# Fitting a minibinder to a NUDIX hydrolase domain-like protein

The surface this binder covers is a patch of loops and strands where aromatic rings and prolines lie among charged side chains. It belongs to a NUDIX hydrolase domain-like protein from Lasiosphaeria, and the binder is a helical protein of 94 residues.

Target sequence: MDGIDASMEFRAADAFVMSCGTVTLDLALGKVLIVWNKKYEIFQLPKGRRNIDESMLDAAIRETYEETGHKVTPLCLNIATLATLPRDDKSKEYVSPKNKDVTDGYLSTDYLGGCVYPDPQAETDTLKAVLFFAAKGDSTATPVSGTQEAWEDLHARWMTIEDAASKLRFKGEVDAVRKAVENVRRSGVAFSG

Starting binder: MSRLERRLAAIENAPSATFALFRLLNLVDEVPPDADPVEVARQIIEAMRAARERLKAEGKPDPEFDRFFDRLDRHEGPVPLDELAAIARRVLRQ

Structure prediction before any mutation:
Amino acid sequence: MDGIDASMEFRAADAFVMSCGTVTLDLALGKVLIVWNKKYEIFQLPKGRRNIDESMLDAAIRETYEETGHKVTPLCLNIATLATLPRDDKSKEYVSPKNKDVTDGYLSTDYLGGCVYPDPQAETDTLKAVLFFAAKGDSTATPVSGTQEAWEDLHARWMTIEDAASKLRFKGEVDAVRKAVENVRRSGVAFSG
Amino acid sequence: MSRLERRLAAIENAPSATFALFRLLNLVDEVPPDADPVEVARQIIEAMRAARERLKAEGKPDPEFDRFFDRLDRHEGPVPLDELAAIARRVLRQ
Repeated sequence: MDGIDASMEFRAADAFVMSCGTVTLDLALGKVLIVWNKKYEIFQLPKGRRNIDESMLDAAIRETYEETGHKVTPLCLNIATLATLPRDDKSKEYVSPKNKDVTDGYLSTDYLGGCVYPDPQAETDTLKAVLFFAAKGDSTATPVSGTQEAWEDLHARWMTIEDAASKLRFKGEVDAVRKAVENVRRSGVAFSG
Repeated sequence: MSRLERRLAAIENAPSATFALFRLLNLVDEVPPDADPVEVARQIIEAMRAARERLKAEGKPDPEFDRFFDRLDRHEGPVPLDELAAIARRVLRQ
């Protein structure tokens, strides 16, 4: 069995959860939107399952609204990525992979990165993938109430980047926050954090 | 296999203490009304202990199990489900 085949694992859709979340920043006040999960008493990023036929970005924005009551919008950034340029831009100029990121300078609302891990909430062997997107929001806005499911007990918190990095339970989510800030700075976007 | 038995097995077979702690909290949240809560707590503790021992035997000792049992061992007598949940949350917060 070759090394690729030995390492490749197919997971059917009923054993592979696709979730989407955000790193939402208040750019003017230097804050990030975090969720206190009362059930587990941990801080986490807002995230949740994609609906059938929903885009990953739309799912991230919707889940952020449902879990926090905050309407947030995608943040267009110069994202460091291995994705390729859109079809109409690929005919321009060859850029050597070893010299630079071939997408540097291209502004997008693409994903920042993701986490893959066994789903701790599943009773059966289920793999979970979470993609994170950068978003922007207003930390002074009054959140809309009643947006959560009946079984959810989630509480929005706006924090400085430093506080979020110290309080988020999982290193992968801290890494997502730091990647968002890195891409904001890479983009020359004004940011107080 | 009953829902309770499946959930206890999920704790016992967890790949780490963090997973076992999440599964413990899920079970406590949905204990059937006709179940004896003292017996369910005992069963959860036994599943946690079995998971710890299995992972140790696999060469994967996990300090979160140690912290869980250190806190649990301070309790005298039967442990109520709400106390068990509080211990689990405290370990997760570290």

Three stretches of the target matter: W36 to I42, P118 to T124, and the pair R169 and F170. At the start, the binder's helix 2 lies across the target's Y40, P120 and F170, helix 1 reaches its E123, and helix 5 meets its E41 and R169.

Every structure and outcome here is computed, with no assay behind it. Each step changes the best design so far and is judged against it.

## Step 1: A9->R + F19->L + R52->Y

Is this variant predicted to outperform the starting design at binding?

Result: No, it underperforms badly. Binder F19, on helix 2, rests against target P118 and P120, while binder A9 and R52 have no lasting contact. The variant cannot be placed reliably on the target, and no single change can be blamed.

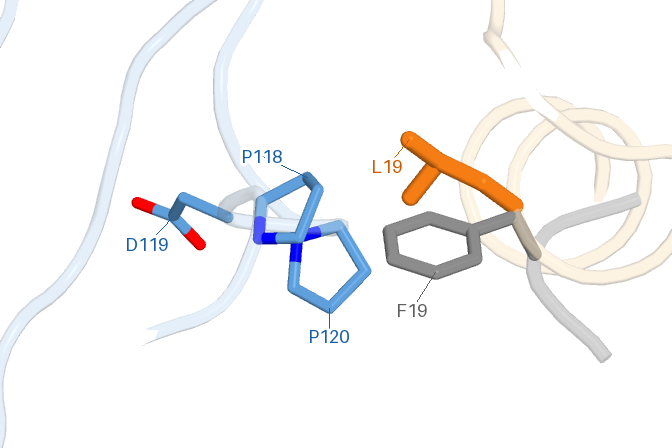
F19->L near target P118, D119 and P120, with the old side chain gray, the new one orange and target residues blue. Dashes in these pictures mark polar contacts in a single prediction; some don't hold up in repeat predictions, and the text doesn't count them.

## Step 2: R7->F

How would predicted binding shift if the binder took on R7->F?

Result: It would likely weaken sharply. On helix 1, R7 forms a salt bridge with target E123. Phenylalanine cannot pair with that negative charge, which may be why no convincing complex emerges.

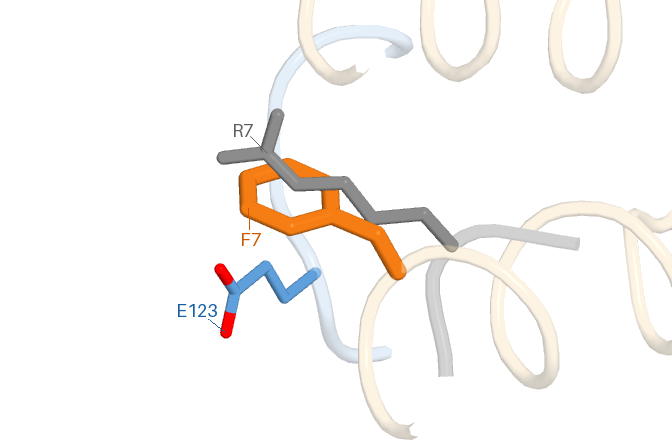
R7->F beside target E123.

## Step 3: F22->M + E76->P + V79->L

Is modelled complex formation favoured or disfavoured by these changes?

Result: Favoured, and all three are carried forward. On helix 2, M22 keeps the phenylalanine's contacts with target Y40, P120 and F170 but gives up I42. Binder P15 now meets target P118, and binder R23 hydrogen-bonds to the backbone of target D119. Flexible methionine may let the helix settle differently, though the two loop changes, away from the interface, could also contribute.

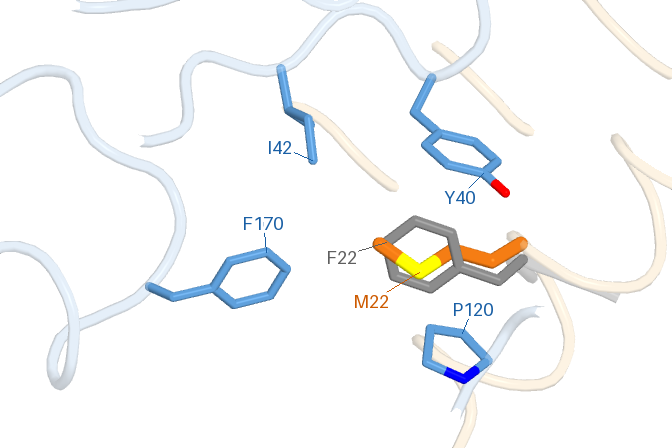
F22->M among target Y40, I42, P120 and F170.

## Step 4: P32->D

Does P32->D compromise predicted binding relative to the best design so far?

Result: No, it is an improvement, and D32 stays. This binder loop position has no steady hold on the target before or after, and binder D29 loses its salt bridge with target K39. The contacts do not explain the gain.

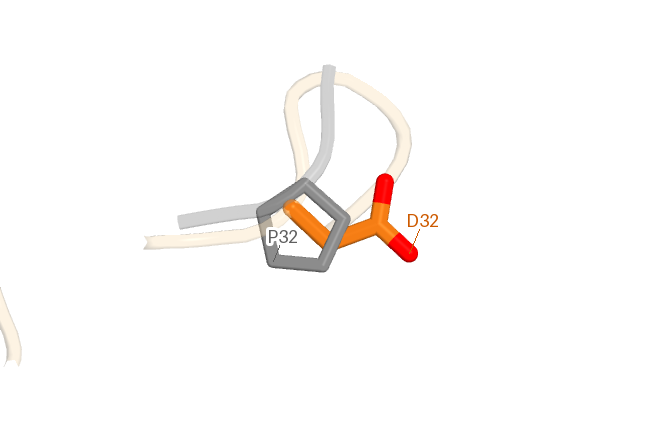
P32->D, with no target residue near enough to draw.

## Step 5: R3->Y + R6->K + R89->E

Compared with the best design so far, has this version improved predicted binding?

Result: No, it has declined steeply. R3 and R6, on helix 1, both pair with target E123. R89, on helix 5, hydrogen-bonds to the backbone of target K39 and leans on target E41. The variant's placement is uncertain. Removing positive charge near two glutamates is a plausible cause, but the changes cannot be separated.

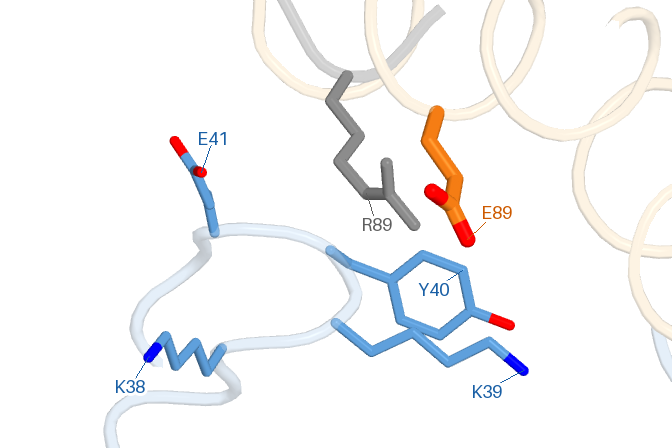
R89->E near target K38, K39, Y40 and E41.

## Step 6: T18->W + L25->Y + R89->F

Is this variant expected to outperform the best design so far at binding?

Result: No, it falls far short. On helix 2, T18 hydrogen-bonds to target R169 and touches F170, while binder L25 meets target Y40. The larger rings may crowd these sites, and binder F89 cannot supply arginine's hydrogen bond. With no dependable bound arrangement, both ideas remain inferences.

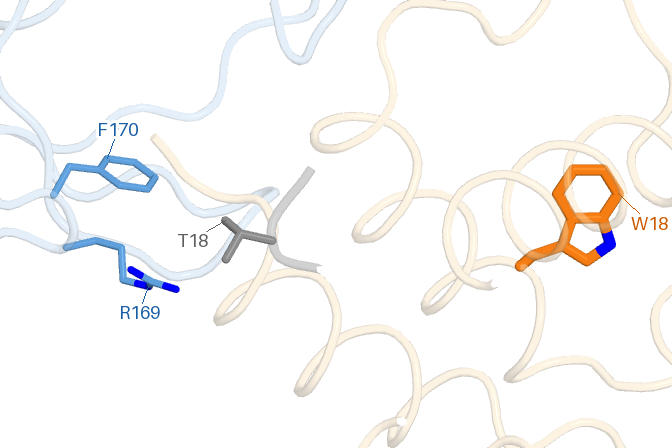
T18->W near target R169 and F170, with the variant laid onto the earlier design's pose.

## Step 7: R93->E

How would predicted binding shift with R93->E?

Result: It would likely weaken greatly. R93, on helix 5, lies against target E41 and forms a salt bridge with it. Reversing the charge probably turns attraction into repulsion, and the binder finds no clear seat.

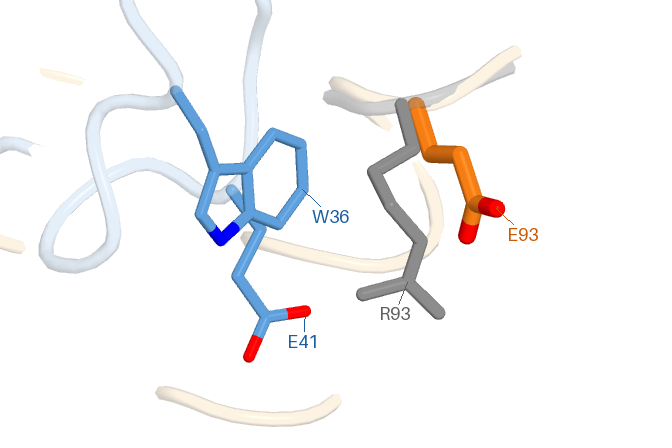
R93->E near target W36 and E41.

## Step 8: R71->L

Is modelled complex formation favoured or disfavoured by R71->L?

Result: Neither; it is about the same, so R71 remains. Neither side chain at this helix 4 position engages the target consistently. Binder N26 picks up packing against target Y40, without evident benefit.

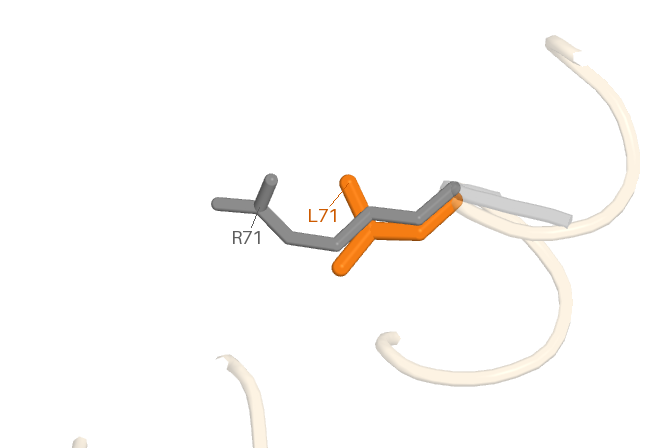
R71->L, with no target residue close enough to show.

## Step 9: F19->L

Does F19->L compromise predicted binding?

Result: No, it improves it, and L19 is kept. Leucine retains the contacts with target P118 and P120, and may fit these prolines more comfortably than a large ring. Binder N26 gains packing against target Y40, while binder T18 loses its hydrogen bond to target R169. The same change appears in step 1, so a losing combination can contain a change that helps in another setting.

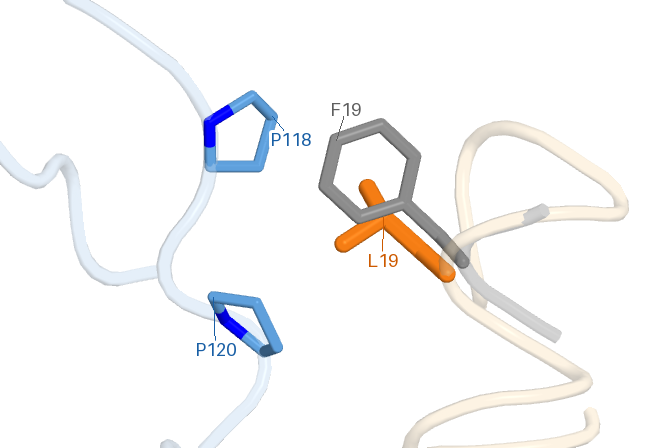
F19->L beside target P118 and P120.

## Step 10: A9->R + P15->T + E53->D

Has this version improved predicted binding over the best design so far?

Result: Yes, it has, and all three changes are kept. In a binder loop, T15 only grazes target P118, where proline had packed. Binder positions 9 and 53, on helices 1 and 3, still lack steady contacts.

The gain may be indirect: binder T18 regains its hydrogen bond to target R169, binder R23 meets target P120, and binder N26 hydrogen-bonds to target Q121. No one change can take the credit.

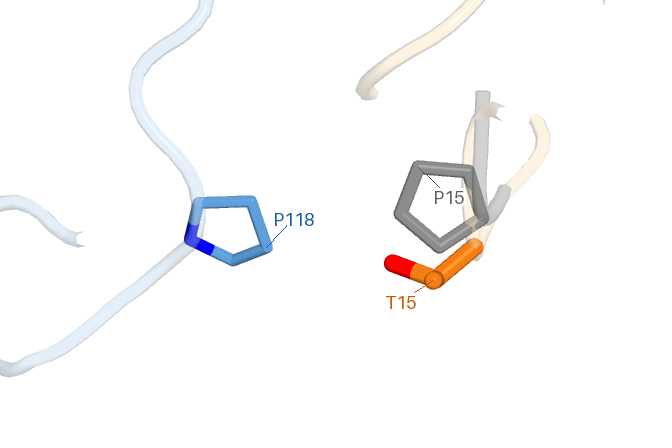
P15->T beside target P118.

## Step 11: A10->I + R89->S + R93->K

Is this variant predicted to outperform the best design so far?

Result: No, it underperforms by a wide margin, with no trustworthy placement. A10, on helix 1, sits against target E123, where isoleucine may be too bulky. On helix 5, serine lacks R89's reach toward target K39, and lysine keeps R93's charge but may pair differently with target E41. Any of these could matter.

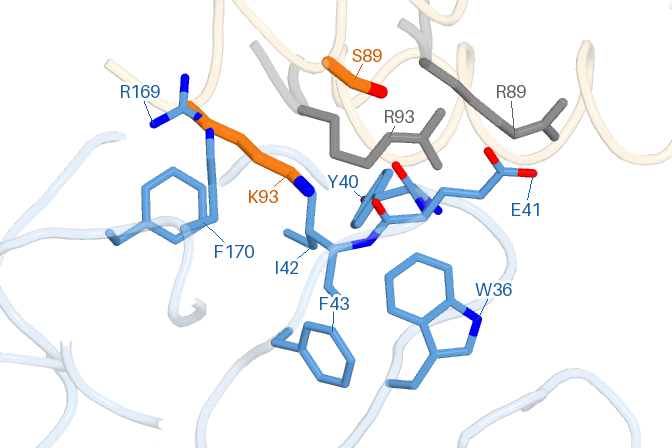
R89->S + R93->K near target W36, Y40, E41, I42, F43, R169 and F170, with the variant laid onto the earlier design's pose.

## Step 12: L92->P

How would predicted binding shift if the binder took on L92->P?

Result: It would likely weaken a great deal. L92, on helix 5, nestles against target Y40 and I42, and its backbone hydrogen-bonds to target R169. Proline keeps none of this and probably distorts the helix, since neighbouring R93 also releases target E41.

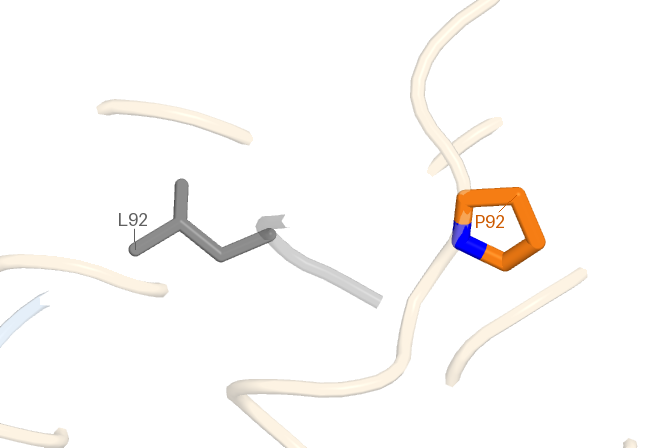
L92->P, with the old binder laid onto the new pose and no target residue near enough to draw.

## Step 13: T18->V + R23->K + R93->Y

Is modelled complex formation favoured or disfavoured by these changes?

Result: Strongly disfavoured, leaving the bound position unresolved. Valine lacks the hydroxyl that binder T18 offers target R169, lysine may not reproduce binder R23's bond to the target D119 backbone, and tyrosine cannot form a salt bridge with target E41. Their separate costs are unknown.

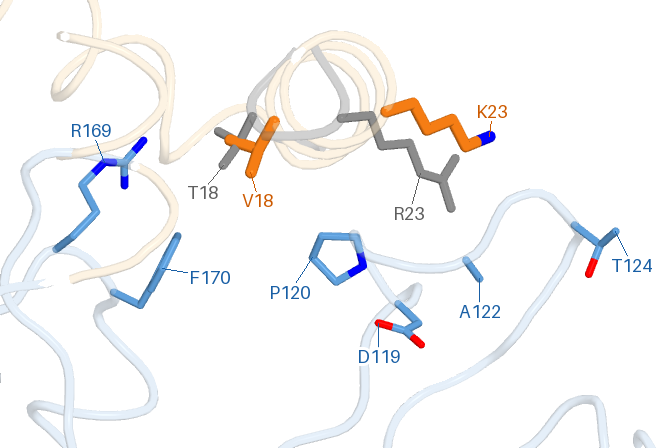
T18->V + R23->K near target D119, P120, A122, T124, R169 and F170, with the variant laid onto the earlier design's pose.

## Step 14: R7->Y + M22->L + R23->V

Do these changes compromise predicted binding?

Result: Yes, severely. Each new side chain still touches the target, yet each drops an interaction: Y7 the salt bridge with target E123, L22 the contact with target F170, and V23 the hydrogen bond to target D119. Contacts elsewhere both come and go. The remaining packing apparently cannot cover the combined losses.

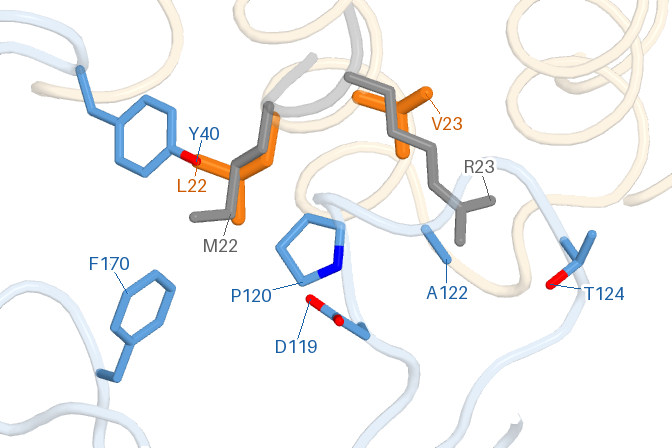
M22->L + R23->V near target Y40, D119, P120, A122, T124 and F170.

## Step 15: L92->E

Has the L92->E version improved predicted binding over the best design so far?

Result: No, it has declined sharply. Binder E92 gains a salt bridge with target R169, as does binder D29 with target K39. However, leucine's packing against target Y40 and I42 and its backbone hydrogen bond disappear, and binder T18 leaves target F170. Hydrophobic contact seems worth more here than added charge pairs.

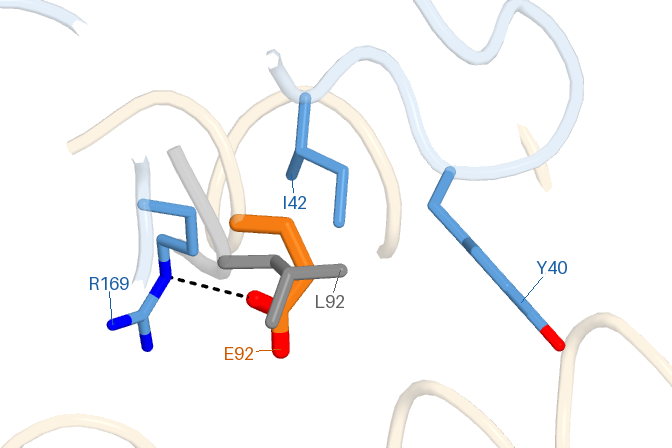
L92->E near target Y40, I42 and R169.

## The resulting design

The best design overall comes from step 10 and is predicted to bind far better than the start. It carries A9->R + P15->T + F19->L + F22->M + P32->D + E53->D + E76->P + V79->L.

Final binder: MSRLERRLRAIENATSATLALMRLLNLVDEVDPDADPVEVARQIIEAMRAARDRLKAEGKPDPEFDRFFDRLDRHPGPLPLDELAAIARRVLRQ

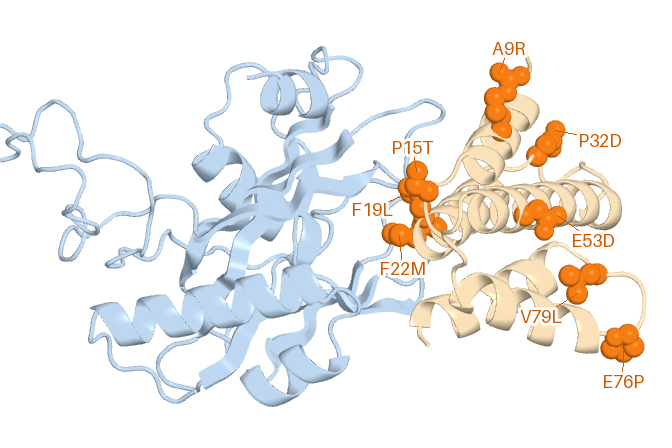
The whole final complex, with the target pale blue, the binder pale orange and side chains that differ from the start as orange spheres.

## What this target wants from a binder

The predictions favour positive charge facing two target glutamates: binder R3, R6 and R7 at E123, and binder R89 and R93 at E41. The evidence is clearest for R7 and R93, each replaced on its own.

Between these sites, they favour medium-sized hydrophobic side chains: binder L19 on target P118 and P120, binder M22 among target Y40, P120 and F170, binder L25 on target Y40, and binder L92 on target Y40 and I42. Binder T18, R23 and N26 add hydrogen bonds, although their individual worth, like that of M22 and L25, is untested.

The predictions argue against removing or reversing the interface arginines' charge, putting proline or glutamate at binder position 92, and adding several bulky rings at once. An extra salt bridge is no guarantee either: the one between binder D29 and target K39 vanishes in an improved design and returns in several much poorer ones.